Editing a nanobody against an Actinomycetes DUF4258 protein

The target was a DUF4258 domain-containing protein from Actinomycetes, or possibly one domain of it, with this sequence: MISDVIEWDENNLDHACRRLTAVEIEQVISNAASYRRHRRYPDRVLFTDSAHGGKRATVVARYDAGRRRIRPITAWEEP

The starting binder was this nanobody (VHH): QVQLVESGGGLVQAGGSLRLSCAASGFTREPYEMNWFRRAPGKEREFVAAILLSRGTLFYTDSVQGRFTISRDHAKNTVSLQMNSLRPEDTAVYYCAAAVLESGRFNYYWGQGTRVTVSA

Modelled complex:
């Protein structure tokens, strides 16, 4: 769905990958047909879709549409 | 330049064990994560296990949890997958993969795979 660049550095890696691997986070973002705006933080978006093995997960990311950058913040598996 | 070479595959009876190894070379930066994936005949490649090298955090797909163990030898840049209590459904080509953070993006590197066949 998103052709934008997923951007990582030391500021987001360890926090974002606490519960999911980087591969899983990128799979969720790539698989998602759309995203939702975060209710409280307008620069944040939520992707919910499948990762490997049929696992469903949500990724929260900061989205800069003007620069075409997605920065994962946190993620978790959905029940 | 960058190479991942898997070894340790073979034929084994159900209930048996195998240990796969992945030797990594040619990296200028340590990978952030090392993964094992597998591809069974006629199926998509699926995640098996991962280790996040900075923290040592381990991840497993549900079907291998408790049977497979991923581990890392820091000194040799190798990652291993100990596979116990093997089942016929574990039959697949197993691939090692590395995610390396370069200029703010992950580059993914893949080995050629090692075949594991589990007979009933």
């Amino acid at each position: 769905m998103i052709s934008d660049v997923i951007e990582w550095d030391e500021n987001n890696l360890d926090h974002a990958c606490r519960r999911l691997t980087a591969v899983e986070i990128e799979q969720v973002i790539s698989n998602a047909a759309s995203y939702r705006r975060h209710r409280r933080y307008p620069d944040r978006v939520l992707f919910t879709d499948s990762a490997h093995g049929g696992k469903r997960a949500t990724v929260v990311a900061r989205y800069d549409a003007g620069r075409r950058r997605i920065r994962p913040i946190t993620a978790w598996e959905e029940p | 330049q960058v190479q991942l070479v898997e070894s340790g595959g073979g034929l084994v009876q159900a209930g048996g064990s195998l240990r796969l190894s992945c030797a990594a070379s040619g990296f200028t930066r340590e990978p952030y994560e090392m993964n094992w994936f597998r591809r069974a005949p006629g199926k998509e490649r699926e995640f098996v296990a991962a280790i996040l090298l900075s923290r040592g955090t381990l991840f497993y797909t549900d079907s291998v949890q408790g049977r497979f163990t991923i581990s890392r030898d820091h000194a040799k840049n190798t990652v291993s997958l100990q596979m116990n209590s093997l089942r016929p459904e574990d039959t697949a080509v197993y691939y090692c993969a590395a995610a390396v953070l370069e200029s703010g993006r992950f580059n993914y590197y893949w080995g050629q795979g090692t075949r594991v066949t589990v007979s009933a």

The site ran mainly from target V5 to E26, across loops and short helical stretches that mix hydrophobic residues (W8, L13, A22, V23) with acidic ones (E7, D9, E10, D14). Numbering is sequential along each chain and follows no antibody scheme. All structures and binding effects here, however plausible, were computed rather than measured. Each round edited the best design so far, the incumbent, and was compared with it.

1. Y32P changed a CDR1 tyrosine that lay against target L13 and hydrogen-bonded to target D14. With this edit, the binder's predicted hold loosened greatly, and the starting design stayed. The complex could not be modelled reliably, but proline lacks both the aromatic ring and a backbone NH, so it may have cost packing and distorted the loop.

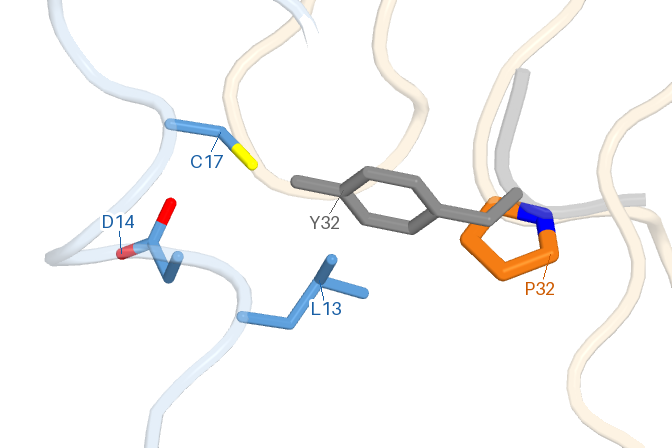
Y32P beside target L13, D14 and C17, with the old side chain gray, the new one orange and target residues blue. Here and below, any dashes link polar atoms that lie close in one sampled model; a bond that most other predictions lack is treated as absent in the text.

2. Y32F removed just the hydroxyl from the same tyrosine, next to target L13 and D14. Swapping it in left a stronger predicted binder, which became the incumbent. F32 nestled against target L13, C17 and A22, although its hydrogen bond to D14 was gone, as was the salt bridge from binder R55 to that aspartate. This largely nonpolar patch probably suited a ring with no polar tip to accommodate.

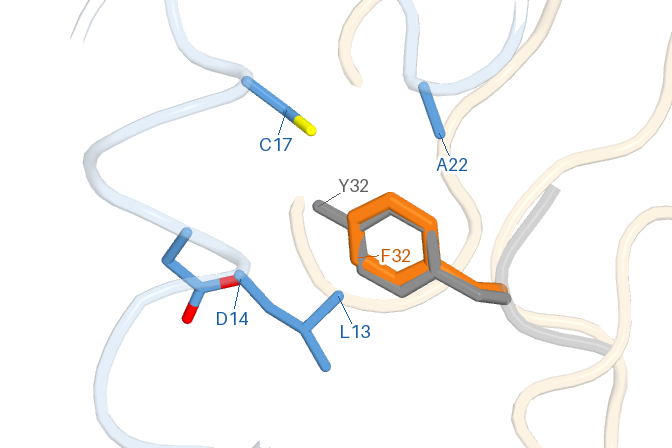
Y32F with target L13, D14, C17 and A22.

3. F59H+G104A altered a CDR2 ring resting on target R19, L20 and T21, and a CDR3 glycine whose backbone hydrogen-bonded to that of target W8. The pair seemed inconsequential for predicted binding and was not kept. H59 retained the same neighbors and added a hydrogen bond to the R19 backbone, while A104 preserved the bond to W8. Binder F37 and F47 gained contacts with target V23 and T21, respectively, but binder D62 came near the similarly charged target E77. Small gains and costs may have cancelled.

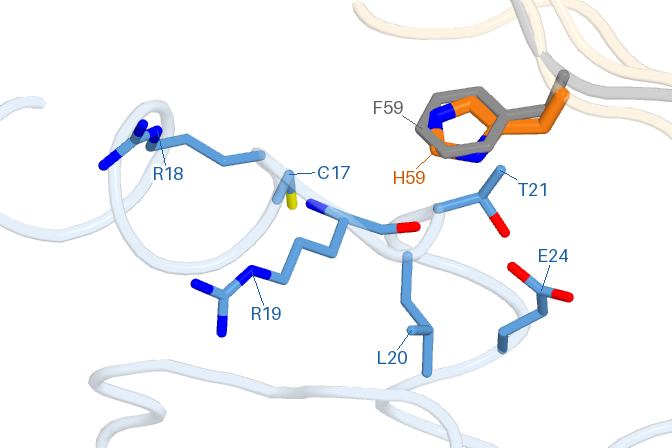
F59H with the target stretch from C17 to T21, and E24.

4. F32R put arginine in place of the ring that touched target L13, C17 and A22. Due to this edit, the modelled interaction was severely undermined, and F32 stayed. No trustworthy structure emerged, though a flexible, charged side chain was presumably a poor match for that nonpolar patch.

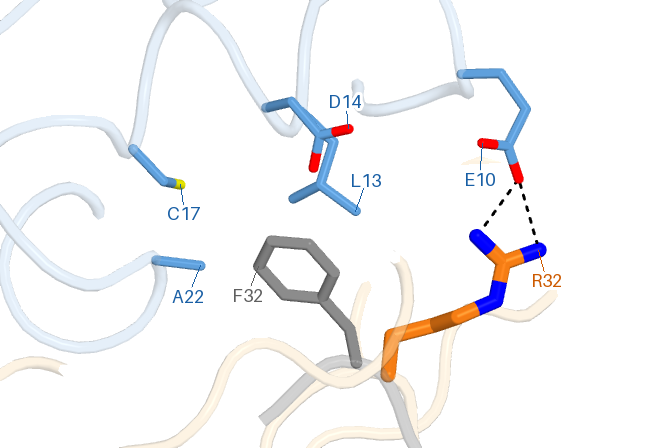
F32R with target E10, L13, D14, C17 and A22.

5. L101M changed a CDR3 leucine seated against target W8 and L13. Checked in silico, it looked like a major downgrade and was dropped. The binder's placement was too uncertain to read contacts from. Since methionine is also hydrophobic, leucine's compact, branched shape may have been what mattered.

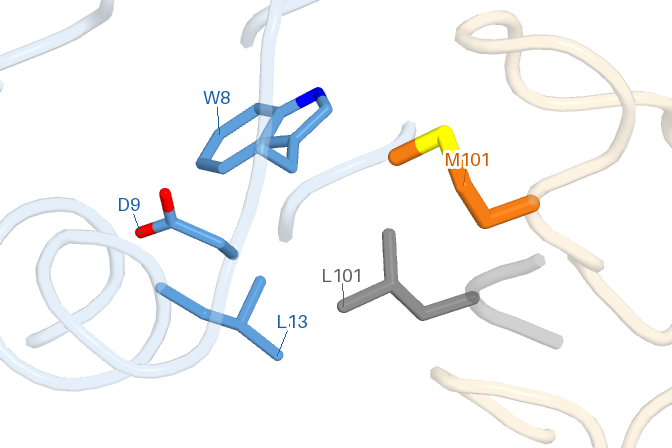
L101M with target W8, D9 and L13.

6. G104M added a long side chain where glycine had offered only its backbone hydrogen bond to target W8. When it was applied, contact with the target was predicted to strengthen, and the edit joined Y32F in the incumbent. M104 kept that bond and also lay along target E7 and D9. The extra surface it covered plausibly helped in this version of the binder.

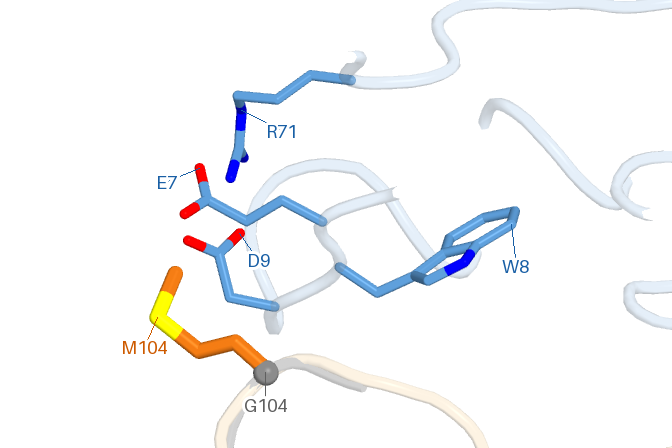
G104M with target E7, W8, D9 and R71.

7. M104V put a shorter, branched residue in place of the methionine spanning target E7 and D9. With valine, the computed hold loosened sharply, so M104 remained. V104 still touched E7 and bonded to the W8 backbone, but no longer reached D9. That loss alone hardly explained so large a drop. Branching right beside the backbone may have strained the loop.

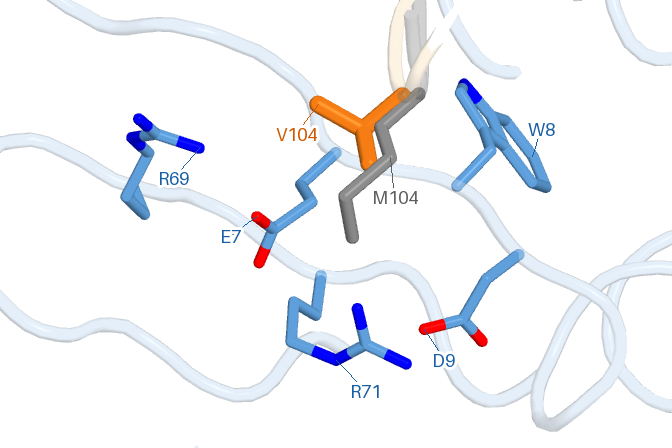
M104V with target E7, W8, D9, R69 and R71.

8. S54R+F106L changed a CDR2 serine that only grazed target D14 and a CDR3 ring that contacted target W8, L13, A22 and E26. Swapping in both gave a stronger predicted binder, and both were carried forward. R54 formed salt bridges with target E10 and D14, L106 kept only W8 and L13, and binder L101 gained contact with target D9. Charge pairing was an attractive explanation, but the shares of the two edits could not be separated.

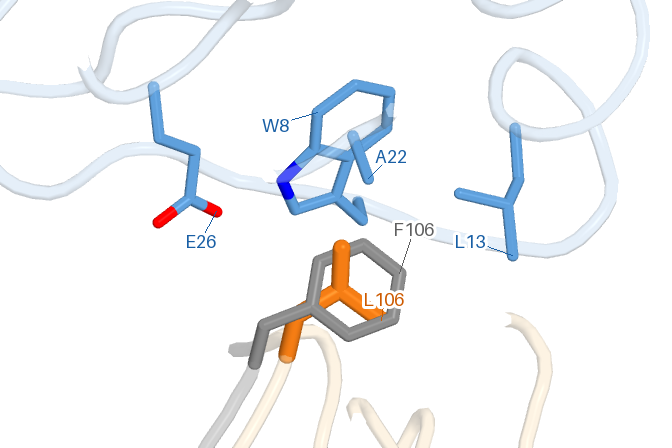
F106L with target W8, L13, A22 and E26.

9. M104Y offered an aromatic ring where methionine lay against target E7 and D9. Placed in the incumbent, it appeared to make little difference to computed binding and was not adopted. Y104 touched D9 and kept the backbone bond to W8 while giving up E7, which suggested that the E7 contact was dispensable.

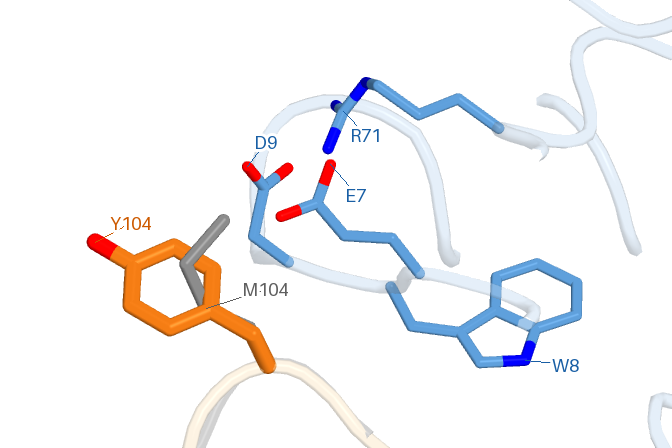
M104Y with target E7, W8, D9 and R71.

10. M104G restored the original glycine, removing the side chain that reached target E7 and D9. The predicted interaction was essentially undisturbed, and the incumbent kept methionine. Only the backbone bond to W8 remained at this position. The advantage seen in round 6 thus seemed to depend on context, perhaps mattering less once S54R+F106L was present.

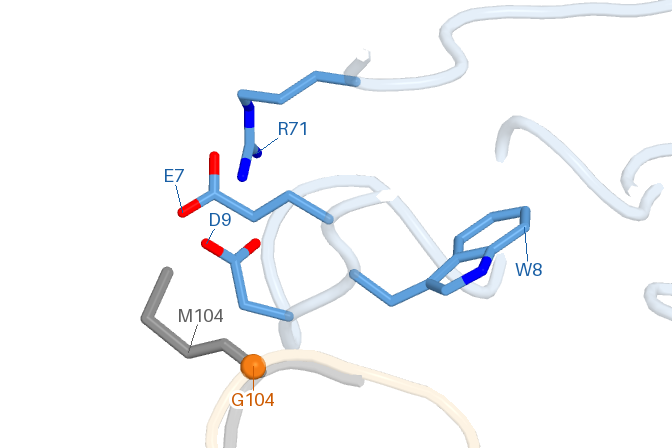
M104G with target E7, W8, D9 and R71.

11. L106W enlarged the CDR3 leucine that sat against target W8 and L13. On computational checking it looked like a downgrade, and L106 stayed. W106 reached target A22 and E26 as well, but binder L101 and M104 both lost touch with target D9, and binder Y108 lost its hydrogen bond to E26. The bulky indole probably made its contacts at its neighbors' expense.

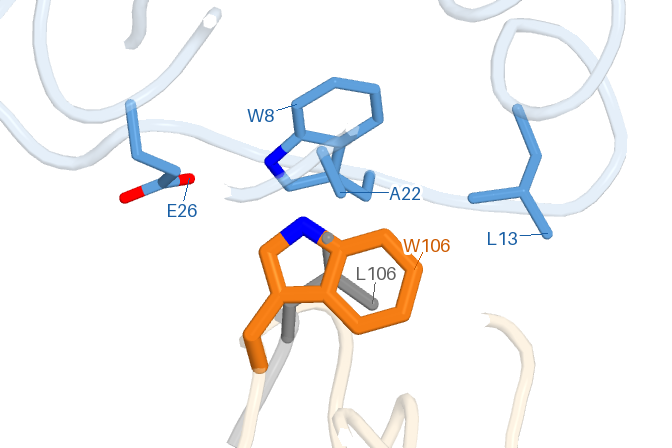
L106W with target W8, L13, A22 and E26.

12. R54D reversed the charge of the CDR2 residue bridging target E10 and D14. When it was applied, binding was expected to weaken, so R54 was retained. The salt bridges vanished and D54 sat close to the negative D14. Elsewhere, binder Y108 lost its bond to target E26, while binder F37 met target V23. Trading attraction for repulsion was the likely cause, consistent with a useful role for arginine here.

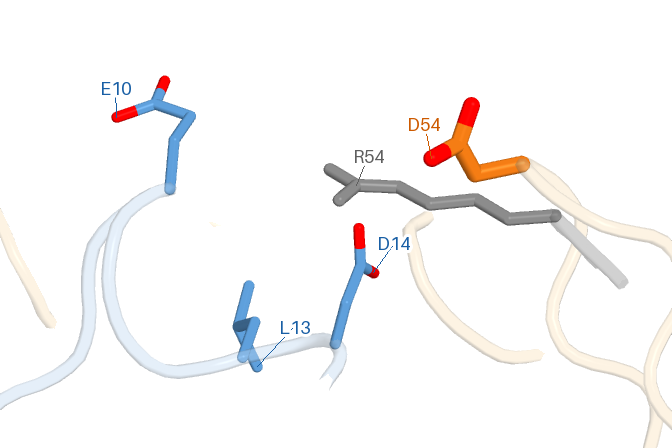
R54D with target E10, L13 and D14.

13. E33Q neutralized a CDR1 glutamate that rested on target T21 and A22 and hydrogen-bonded to the backbone of A22 and V23. With this edit, the modelled grip slackened greatly, and E33 stayed. Q33 kept only the bond to A22, and binder F32 lost its contact with that alanine. Target A22 and V23 begin a helix, where exposed backbone NH groups favor a negative acceptor. The carboxylate probably capped that helix in a way the similarly sized amide could not.

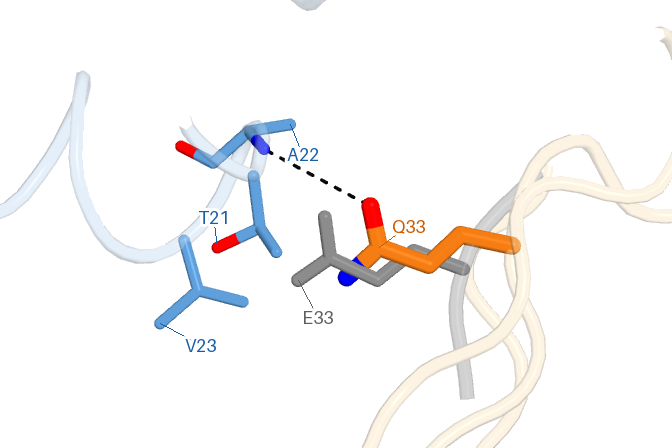
E33Q with target T21, A22 and V23.

14. N35R+F59I replaced a CDR1 asparagine in marginal contact with target V23 and the CDR2 ring lying over target R19, L20 and T21. Swapping in the pair left a far weaker predicted binder, and neither edit was kept. There was no dependable model to inspect. Arginine may have crowded the interface, isoleucine may have covered the target loop less well than a flat ring, or both.

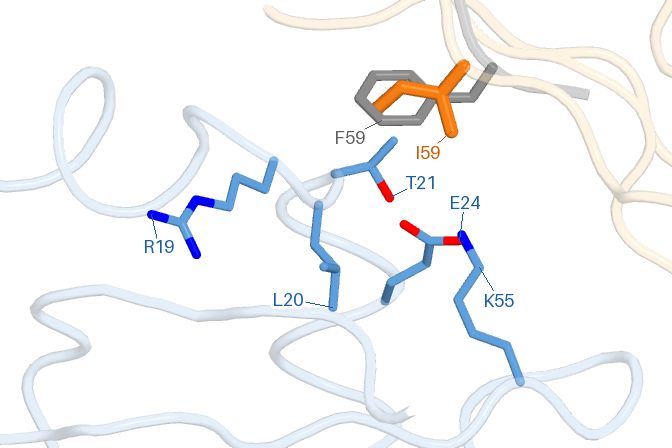
F59I with target R19, L20, T21, E24 and K55.

15. F32N+L52I changed the ring on target L13, C17 and A22, along with a CDR2 leucine touching target C17 and T21. Together they seemed highly unfavorable to predicted binding, and the incumbent stood. N32 retained only L13 and I52 only T21. Binder E33 lost its contact with target T21 and its bond to V23, and binder L106 left target L13, though binder R54 gained packing against target D14. Uncovering the patch around C17 may have unsettled its surroundings, but neither edit could be blamed alone.

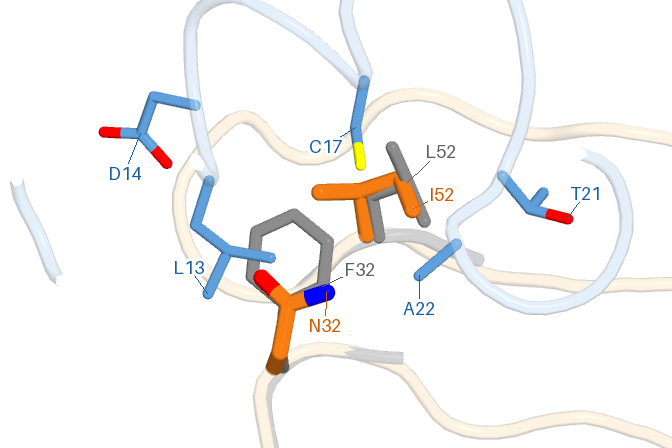
F32N+L52I with target L13, D14, C17, T21 and A22.

16. F32R+M104S replaced that same CDR1 ring and the methionine lying along target E7 and D9. Due to these edits, the computed interaction was badly undermined, and both were discarded. R32 touched target L13 and formed salt bridges with E10 and D14, while S104 kept the backbone bond to W8. However, binder R54 lost its bridge to D14, binder L101 left L13, and binder Y108 lost its bond to target E26. Given rounds 4 and 10, arginine was the likelier cause, apparently abandoning nonpolar contacts to compete with R54.

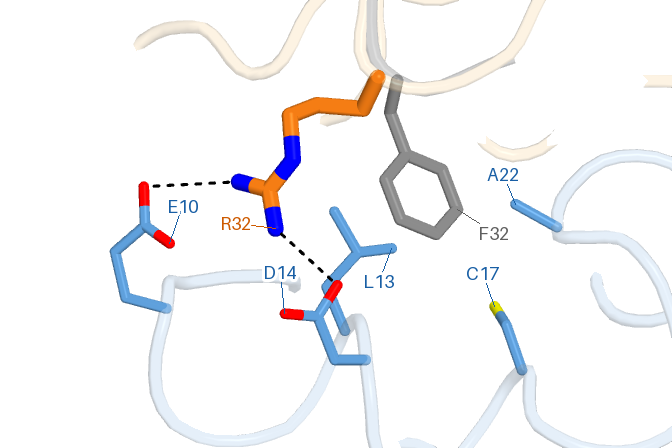
F32R with target E10, L13, D14, C17 and A22.

17. R105M removed the charge from a CDR3 residue that leaned on target V5 and sat near the positive target R69. Checked in silico, it looked like a wash, so R105 stayed. M105 preserved the V5 contact without the neighboring like charges, suggesting that any repulsion had cost little.

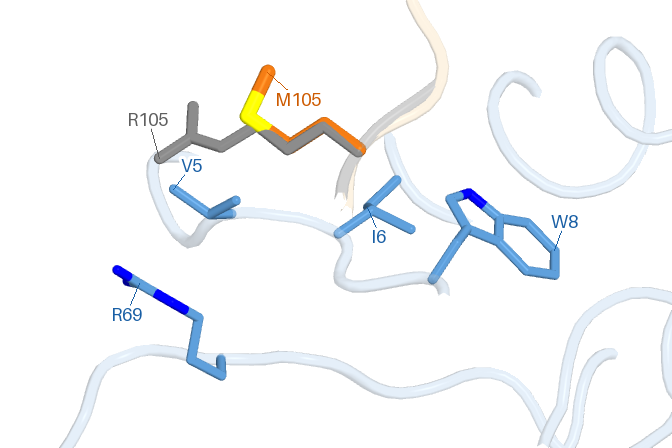
R105M with target V5, I6, W8 and R69.

18. M104N put a small polar residue in place of the methionine against target E7 and D9. When it was applied, binding was predicted to persist about unchanged, and the incumbent was retained. N104 lost those side-chain contacts but kept the backbone bond to target W8, again implying that this position now contributed mostly through its main chain.

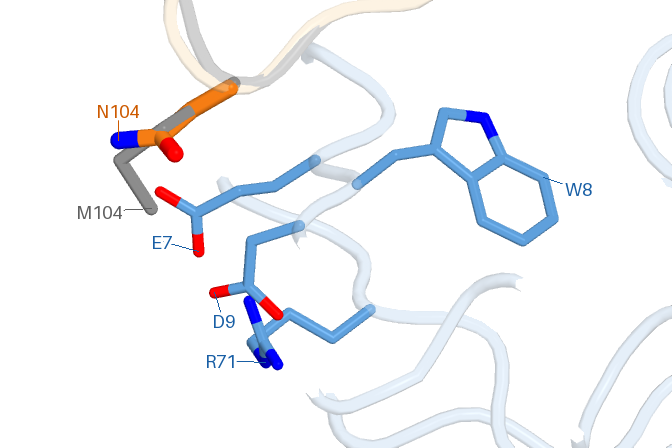
M104N with target E7, W8, D9 and R71.

The best design overall came from round 8 and carried Y32F+S54R+G104M+F106L. It had a confidently modelled interface and was predicted to bind far better than the start. Its sequence was: QVQLVESGGGLVQAGGSLRLSCAASGFTREPFEMNWFRRAPGKEREFVAAILLRRGTLFYTDSVQGRFTISRDHAKNTVSLQMNSLRPEDTAVYYCAAAVLESMRLNYYWGQGTRVTVSA

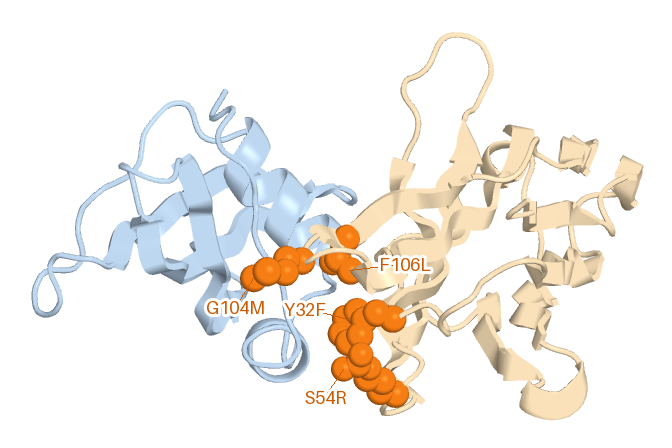
The whole final complex, with the target pale blue, the binder pale orange and the side chains that differ from the start as orange spheres.

Overall, the predictions favored a closely fitted hydrophobic center: phenylalanine at binder position 32 against target L13, C17 and A22, and leucines at 101 and 106 against target W8 and L13. Around it they favored specifically placed charges, with glutamate at binder 33 on the backbone of target A22 and V23, and arginine at binder 54 facing target E10 and D14. The gain from R54 and L106 was seen only as a pair. Binder L52 and F59 covered the target stretch from C17 to T21 but were never edited alone, and the contacts of binder R29, F47 and Y108 with target E10, H52 and E26, respectively, went untested.

Binder position 104 paired with the backbone of target W8 and, in the final context, accepted methionine, tyrosine, glycine or asparagine about equally, while 105 accepted arginine or methionine. The predictions argued against proline or arginine at 32, glutamine at 33, a negative charge at 54, methionine at 101, valine at 104 and tryptophan at 106, as well as the pairs N35R+F59I and F32N+L52I.